# Antibody substitutions at the surface of a BrnT family toxin

The binder, an antibody Fv, covered a surface of a Rhodobacterales BrnT family toxin made up of largely hydrophobic strands, an adjoining charged loop and a helix near the C terminus. All structures and binding outcomes described here were predicted by computer, and none was measured.

Target: MRFSWDEAKREAVLAKHGIDFVDILPMFAGRLLVIPSHRDEPRWLAIGMVDGLEYAVVFTRRGDELRLISARRAKRNERRHYHAHEP

Starting design: VH: QVQLVQSGPEVKKPGASVKVSCKASGYTLEYHYISWVRQAPGQGLEWLGWIFPLLGLANYAQKFQGRVTMTTDTSTSTASMELRSLRSDDTAVYYCARQVYPLLDSDDDDYGIWFDPWGQGTLVTVSS VL: DIQMTQSPVSLSASVGDRVTITCRASQSIYKNLNWYQQKPGRAPKLLIYYASKLHTGGPSRFSGRGSETEFSLTISSLQPEDFATYYCQQLWSTPYTFGQGTKLEIK

Folding the sequences together gives this model.
Amino acid sequence: MRFSWDEAKREAVLAKHGIDFVDILPMFAGRLLVIPSHRDEPRWLAIGMVDGLEYAVVFTRRGDELRLISARRAKRNERRHYHAHEP
Amino acid sequence: QVQLVQSGPEVKKPGASVKVSCKASGYTLEYHYISWVRQAPGQGLEWLGWIFPLLGLANYAQKFQGRVTMTTDTSTSTASMELRSLRSDDTAVYYCARQVYPLLDSDDDDYGIWFDPWGQGTLVTVSS
Amino acid sequence: DIQMTQSPVSLSASVGDRVTITCRASQSIYKNLNWYQQKPGRAPKLLIYYASKLHTGGPSRFSGRGSETEFSLTISSLQPEDFATYYCQQLWSTPYTFGQGTKLEIK
């Protein structure tokens, strides 16, 4: 799986949320809950885990790459949904 | 407008495999989960699993793990389900259905999931 | 696996009657329960999602309620086209199990 992002956005997310896109990438190797994030463009919210913590990542698909748009800690209701949908 | 159209009925012998296809129109197949559900004659509904084409993810009910494979071909907007090592009790109508998640809004935390639309069904008969 | 138990298994009623069908989950599923209508030879059709939300274009005579483990579908005044089999389904965790169905027949 290939990833990309805007470097300025990476820095902004790190400053705002303390999350670096590079450090969140392992989330995509585990179980994900993926849902639509926006109405007018193909964006999705991925909910997954890194080091025992739940994260929410907004992404889009560009060619064969997943382009990360934003990342934050998952909200309480998102964590509930993620754990409820475990196999 | 949004439609799922399935392949025709199949007659198979025990031990064979069957592949049921499901062609999507009116929406982008790649962007949505597809679930598969079956119904034995005169019986209720049984969920087999889902596939999410965008990321190539799949989840199979434990009962079917090892016998079922779900795939998609985004160039033809077609989802497929293959069931292997068929037994007579696999005789059923097999349905595909689009699994829908609502868009997340900051003001509404309702995350209901539903199946809509459903394909018309494909009868698979397994007999000696 | 979460087991879904519907009752009654079958029900006879007349046009104009008020009918209630129940669905019980073996563990809490919050409001993650859907109702489907299925006519013979046809695929199921979504009526209610998230326990109580009427699917777009569905008749207003259908209503759902409940949470946690106890849910019901009510048809306030039966119409001829409502004679069908009704299924509940939980969408809380996989496998997304269905109830056994309730067959609603004309009396």

Binder residues are marked HC (heavy chain) or LC (light chain) and numbered sequentially along each chain; unmarked residues belong to the target.

Initially, HC Tyr31, HC Phe52, HC Leu54 and HC Leu55 covered the patch formed by Val34, Trp44, Phe59 and Leu66. HC Glu30 formed a salt bridge with Arg61, and HC Tyr33 hydrogen-bonded to the Val34 backbone. CDR-H3 reached from the Ile35 region to the helix, which the light chain also contacted.

## LC Tyr30→Gln

Introduced into the starting design, LC Tyr30→Gln produced a predicted gain in binding. The CDR-L1 tyrosine had rested against Arg80, which glutamine only grazed, and HC Tyr111 lost its contact with His81. These changes did not explain the gain. The variant became the working design.

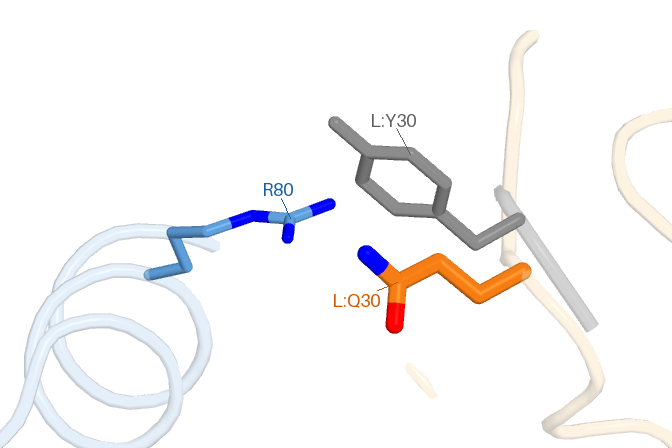
LC Tyr30→Gln is shown beside Arg80, with the old side chain gray, the new one orange and target residues blue. These views use one predicted model apiece and draw its polar contacts as dashes; a bond that most other predictions lack is treated as absent in the text.

## HC Glu30→Asp + HC Leu103→Tyr

With HC Glu30→Asp + HC Leu103→Tyr, predicted binding fell below that of the working design. The shorter acid kept the Arg61 salt bridge. In CDR-H3, tyrosine retained contact with Pro36 but exchanged His38 and Arg39 for Ser37, possibly fitting the loop less well than leucine. Neither substitution was tested alone, and both were dropped.

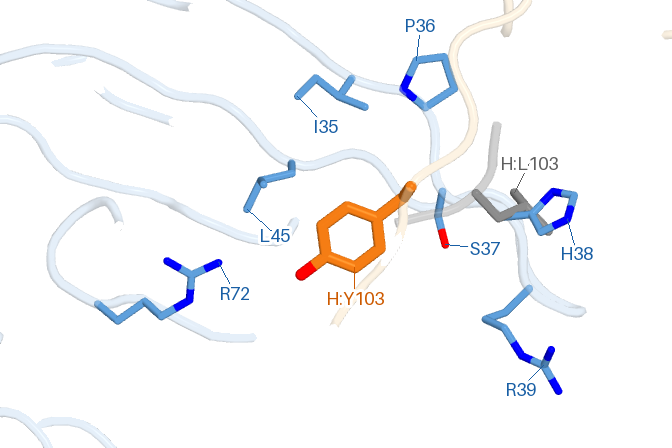
HC Leu103→Tyr is shown with Pro36, Ser37, His38 and Arg39.

## HC Tyr101→Asn + HC Asp105→Leu + HC Tyr111→Ile + LC Asn32→Ser

The variant HC Tyr101→Asn + HC Asp105→Leu + HC Tyr111→Ile + LC Asn32→Ser was predicted to bind far more loosely and was discarded. HC Tyr101 had covered Ile35 and Pro36, and HC Tyr111 had lain against Asn77, while the other two positions made only marginal contact. Losing both CDR-H3 rings was a plausible cause, but the variant could not be reliably placed on the target.

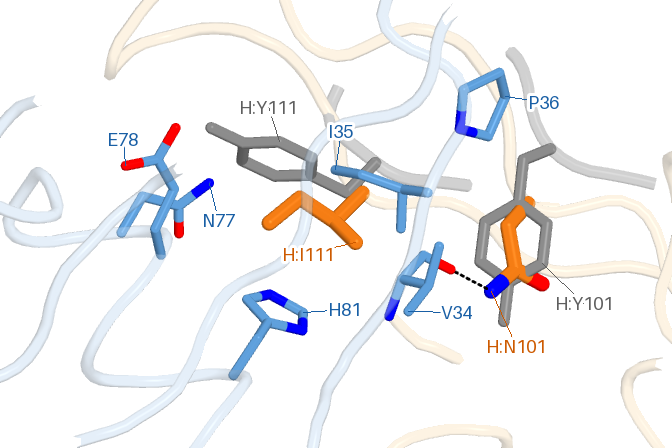
HC Tyr101→Asn and HC Tyr111→Ile are shown with Ile35, Pro36, Asn77 and His81.

## HC Tyr101→Phe + LC Leu91→Ile

For the binder carrying HC Tyr101→Phe + LC Leu91→Ile, modelled association was disfavored relative to the working design. Phenylalanine, lacking only the hydroxyl, still covered Ile35 and Pro36. LC Leu91 had merely brushed His81, whereas LC Ile91 and LC Trp92 gained backbone hydrogen bonds to His85. The contacts left the decline unexplained, and the pair was not kept.

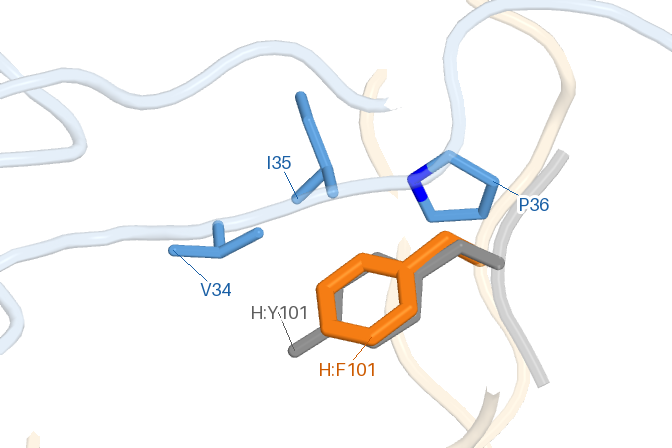
HC Tyr101→Phe is shown with Val34, Ile35 and Pro36.

## HC Leu104→Ile + HC Ser106→Asp + HC Asp109→Gly + HC Tyr111→Phe

HC Leu104→Ile + HC Ser106→Asp + HC Asp109→Gly + HC Tyr111→Phe was computed to be favorable for binding. The binder shifted, and HC Ile104 gave up the leucine's contacts with Ile35 and Leu45. Previously unengaged CDR-H3 positions joined the interface: HC Asp106 formed a salt bridge and backbone hydrogen bond with Lys75, and HC Gly109 bonded backbone to backbone with Glu78. The ring at HC 111 left Asn77 for Ile35 and His81, while HC Asp108 and HC Asp110 engaged Asn77.

Glycine may have let the loop approach Glu78 by adding flexibility and removing a like charge, although no substitution could be credited alone. All four entered the working design.

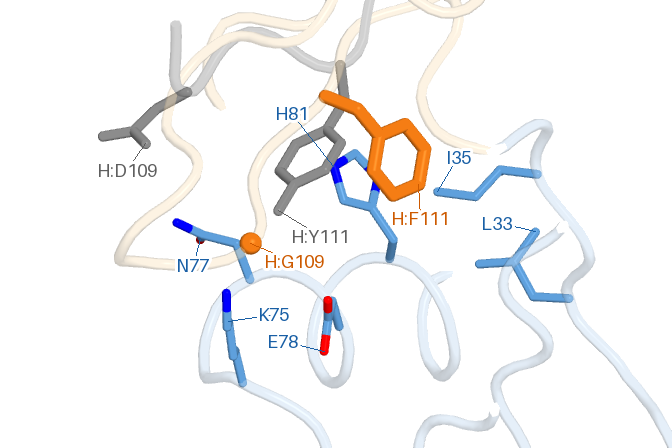
HC Tyr111→Phe and HC Asp109→Gly are shown with Ile35, Lys75, Asn77, Glu78 and His81.

## HC Tyr33→Glu + HC Leu54→Val + HC Tyr101→Glu + LC Tyr96→Arg

Introduced into the working design, HC Tyr33→Glu + HC Leu54→Val + HC Tyr101→Glu + LC Tyr96→Arg produced a large predicted loss in binding. No dependable complex emerged, and the set was rejected. The heavy-chain tyrosines had covered Val34, Ile35 and Pro36, a nonpolar stretch probably ill suited to carboxylates. Valine also shortened the side chain that had reached Trp44, Phe59 and Arg61.

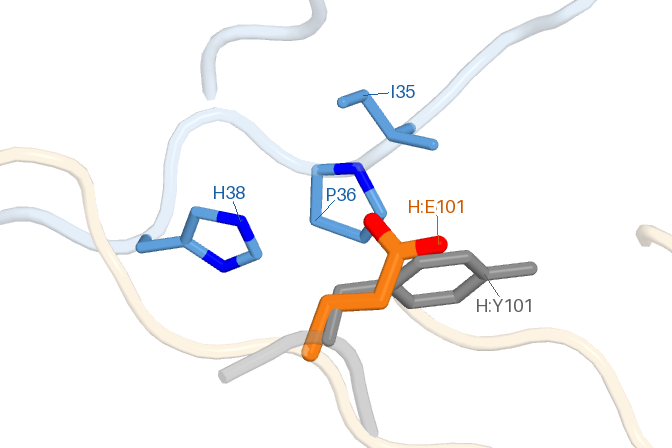
HC Tyr101→Glu is overlaid on the earlier design's pose, near Ile35, Pro36 and His38.

## LC Ser93→Ala + LC Tyr96→Arg

With LC Ser93→Ala + LC Tyr96→Arg in CDR-L3, predicted binding dropped sharply. Serine had contacted Ala84 and His85, whereas alanine only skimmed Ala84. Arginine, like tyrosine, scarcely reached His85. The CDR-H3 backbone bonds to Asn77 and Glu78 also disappeared, suggesting that the disturbance spread between loops. The working design was retained.

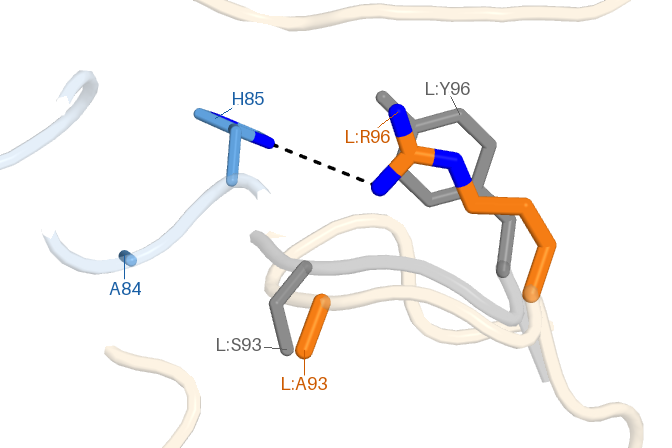
LC Ser93→Ala and LC Tyr96→Arg are shown with Ala84 and His85.

## HC Tyr33→Arg + HC Leu54→Arg

The variant HC Tyr33→Arg + HC Leu54→Arg was expected to be a much looser binder and was set aside. Its position on the target was uncertain. The original residues had covered Val34, Trp44, Phe59 and Arg61, so the arginines presumably brought positive charge to a mostly hydrophobic patch already bordered by one.

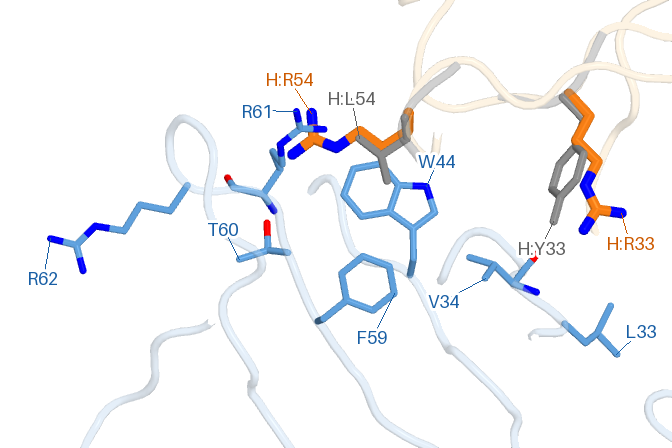
HC Tyr33→Arg and HC Leu54→Arg are overlaid on the earlier design's pose, near Val34, Trp44, Phe59 and Arg61.

## HC Leu29→Phe + HC His32→Tyr + HC Val100→Gly + HC Gly112→Ala

For the binder carrying HC Leu29→Phe + HC His32→Tyr + HC Val100→Gly + HC Gly112→Ala, predicted association was strongly disfavored. None of these positions made firm target contact before or after, yet the Lys75 salt bridge and Glu78 backbone bond were lost. The original residues may have supported the shapes of CDR-H1 and CDR-H3, and they stayed in place.

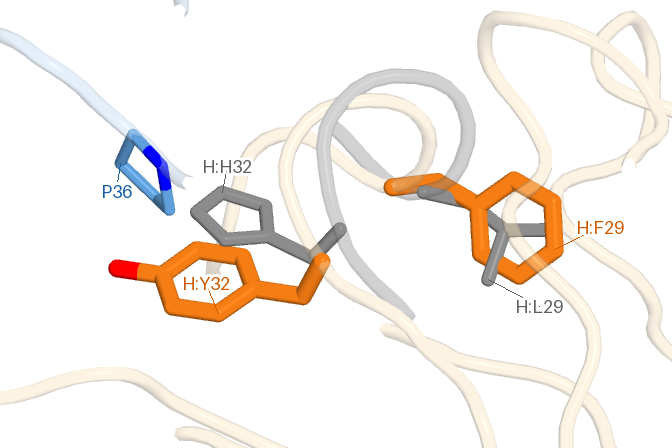
HC His32→Tyr and HC Leu29→Phe are shown with Pro36.

## HC Asp107→Glu + LC Gln30→Tyr

HC Asp107→Glu + LC Gln30→Tyr was favorable for modelled binding and was carried forward. Either acid at HC 107 only brushed Lys75. The restored tyrosine again lay against Arg80, and in CDR-H1, HC Thr28 gained hydrogen bonds to Asp40, which HC Tyr31 also contacted. Since removing this tyrosine had earlier helped, either its value depended on the remodelled CDR-H3 or the glutamate supplied the gain.

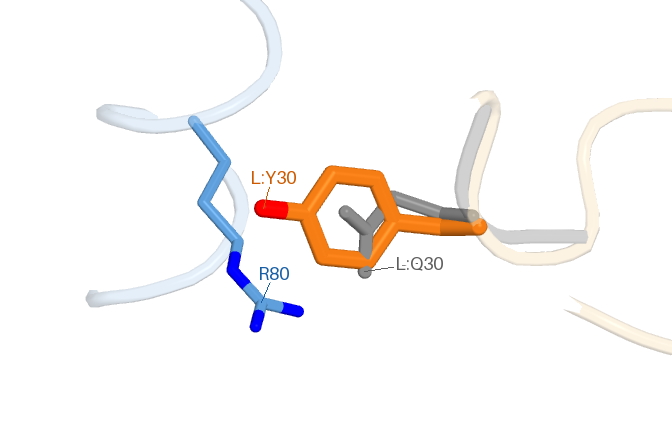
LC Gln30→Tyr is shown beside Arg80.

## HC Tyr33→Asp + HC Glu107→Asp + HC Ile113→Gly + LC Trp92→Leu

Introducing HC Tyr33→Asp + HC Glu107→Asp + HC Ile113→Gly + LC Trp92→Leu produced a steep loss in predicted binding, with no trustworthy bound arrangement. HC Tyr33 had engaged Val34 and Pro36, and LC Trp92 had spanned Arg80, His81 and Ala84, while the other two positions made little or no contact. Removing both rings probably weakened separate parts of the interface. The set was discarded.

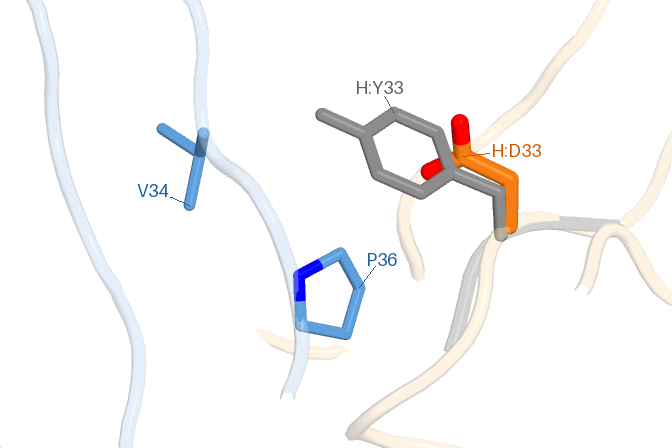
HC Tyr33→Asp is overlaid on the earlier design's pose, near Val34 and Pro36.

## HC Phe52→Trp + HC Leu55→Tyr + HC Tyr101→Asn + LC Tyr30→Glu

With HC Phe52→Trp + HC Leu55→Tyr + HC Tyr101→Asn + LC Tyr30→Glu, computed binding fell far below that of the working design, which was kept. The complex could not be modelled with confidence. Larger CDR-H2 rings may have crowded Val34, Trp44 and Leu66, while the other substitutions removed aromatic cover from Ile35, Pro36 and Arg80.

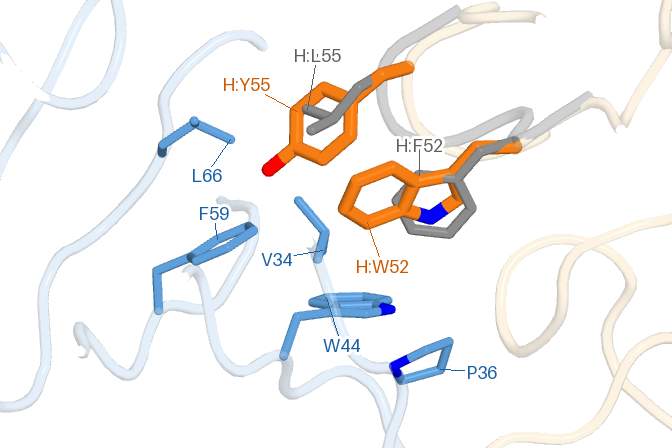
HC Phe52→Trp and HC Leu55→Tyr are overlaid on the earlier design's pose, near Val34, Trp44, Phe59 and Leu66.

## LC Leu91→Glu + LC Trp92→Ser

The variant LC Leu91→Glu + LC Trp92→Ser was predicted to bind much more weakly and was dropped. Both new residues hydrogen-bonded to His85, but the tryptophan's broad contact with the helix vanished. The binder shifted, and HC Thr28 and HC Tyr31 lost Asp40. The new polar bonds apparently could not replace a large aromatic surface.

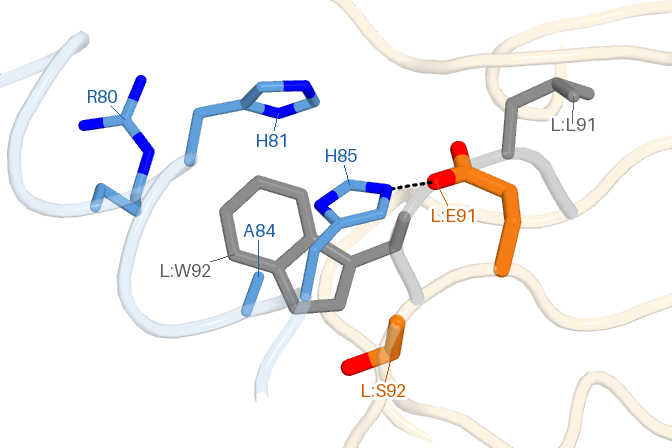
LC Trp92→Ser and LC Leu91→Glu are shown with Arg80, His81, Ala84 and His85.

## LC Tyr96→Glu

For the binder carrying LC Tyr96→Glu, modelled association was disfavored. In the working design, this tyrosine now lay against His85 and hydrogen-bonded to it. Glutamate made no lasting contact, and heavy-chain contacts with Asp40 were also lost. Tyrosine was retained, its ring and hydroxyl seemingly suiting the histidine better than a flexible acid.

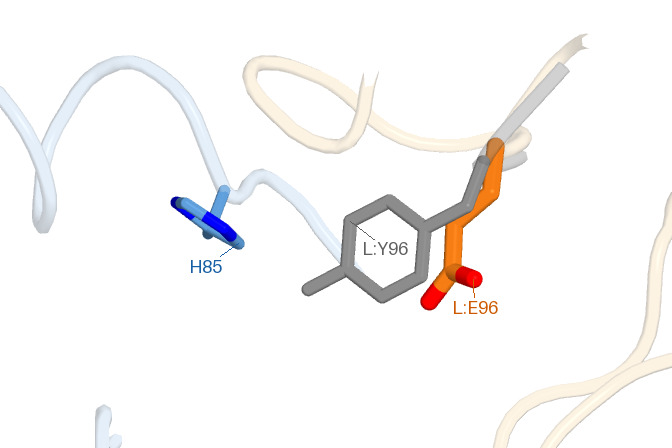
LC Tyr96→Glu is shown beside His85.

## HC Tyr31→Trp + HC Leu55→Phe + HC Phe111→Tyr + LC Leu91→Asp

HC Tyr31→Trp + HC Leu55→Phe + HC Phe111→Tyr + LC Leu91→Asp was predicted to be highly unfavorable and was rejected. HC Trp31 traded Asp40 and Glu41 for His38, HC Phe55 added Val34 and Phe59, and the ring at HC 111 exchanged His81 for Leu45. LC Asp91 hardly reached the helix. HC Thr28 and HC His32 lost their hydrogen bonds to Asp40, which may have outweighed the added hydrophobic contact.

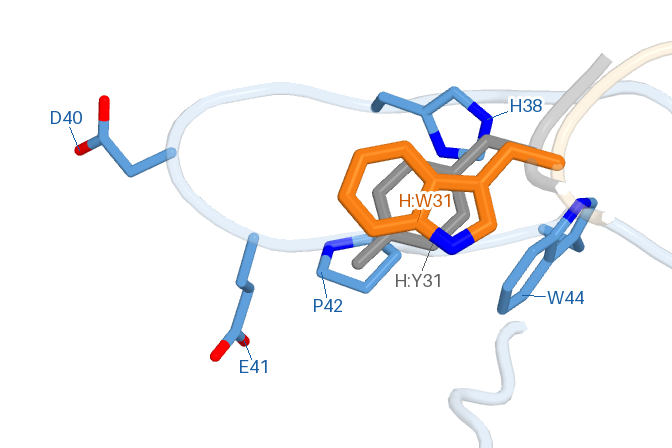
HC Tyr31→Trp is shown with His38, Asp40, Glu41, Pro42 and Trp44.

## HC Phe111→Thr

Introduced alone, HC Phe111→Thr produced a large loss in predicted binding and was not kept. Phenylalanine had bridged Ile35 on the strand and His81 on the helix, whereas the small, polar threonine only grazed His81. The binder shifted and lost contacts with Asp40, suggesting that the ring helped set its orientation.

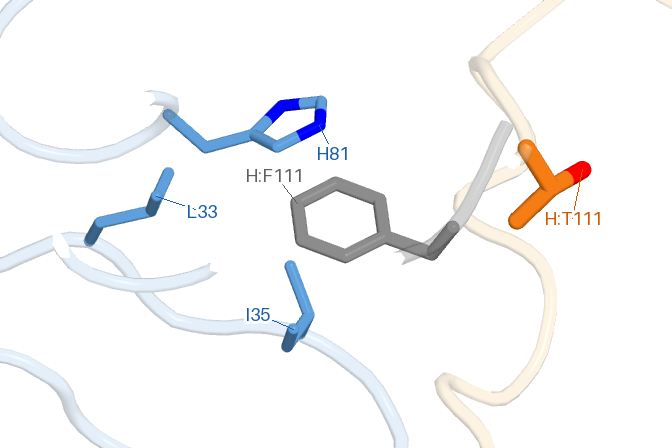
HC Phe111→Thr is shown with Leu33, Ile35 and His81.

## The final design and the target's preferences

The best design carried HC Leu104→Ile + HC Ser106→Asp + HC Asp107→Glu + HC Asp109→Gly + HC Tyr111→Phe, with LC Tyr30 restored. It was predicted to bind far better than the starting design, through a confidently modelled interface.

Final design: VH: QVQLVQSGPEVKKPGASVKVSCKASGYTLEYHYISWVRQAPGQGLEWLGWIFPLLGLANYAQKFQGRVTMTTDTSTSTASMELRSLRSDDTAVYYCARQVYPLIDDEDGDFGIWFDPWGQGTLVTVSS VL: DIQMTQSPVSLSASVGDRVTITCRASQSIYKNLNWYQQKPGRAPKLLIYYASKLHTGGPSRFSGRGSETEFSLTISSLQPEDFATYYCQQLWSTPYTFGQGTKLEIK

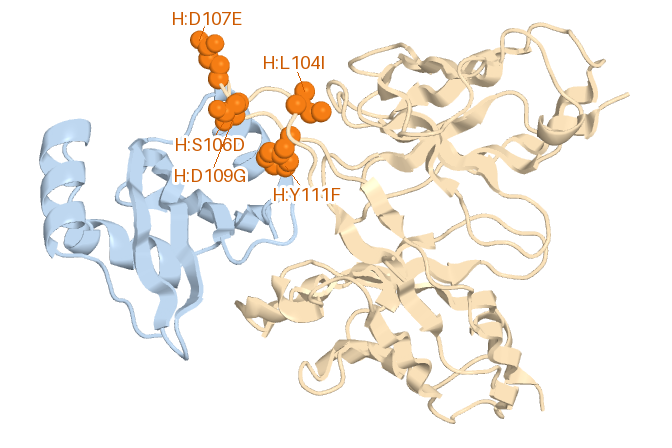
The final complex is shown with the target pale blue, the binder pale orange and side chains that differ from the start as orange spheres.

On the strands, the predictions favored aromatics at HC 31, 33, 52 and 101 and leucines at HC 54 and 55, flanked by HC Glu30 at Arg61 and by hydrogen bonds from HC Thr28 and HC His32 to Asp40. Around the helix, they favored an acid at HC 106 for Lys75, glycine at HC 109 beside Glu78, and the rings of HC Phe111, LC Trp92 and LC Tyr96. Of these preferences, only HC Phe111 and LC Tyr96 were tested by single substitutions. The predictions argued against placing charges on the hydrophobic strands, replacing central aromatics with small or polar residues, enlarging side chains that already fitted, and altering the residues that appeared to support the heavy-chain loops.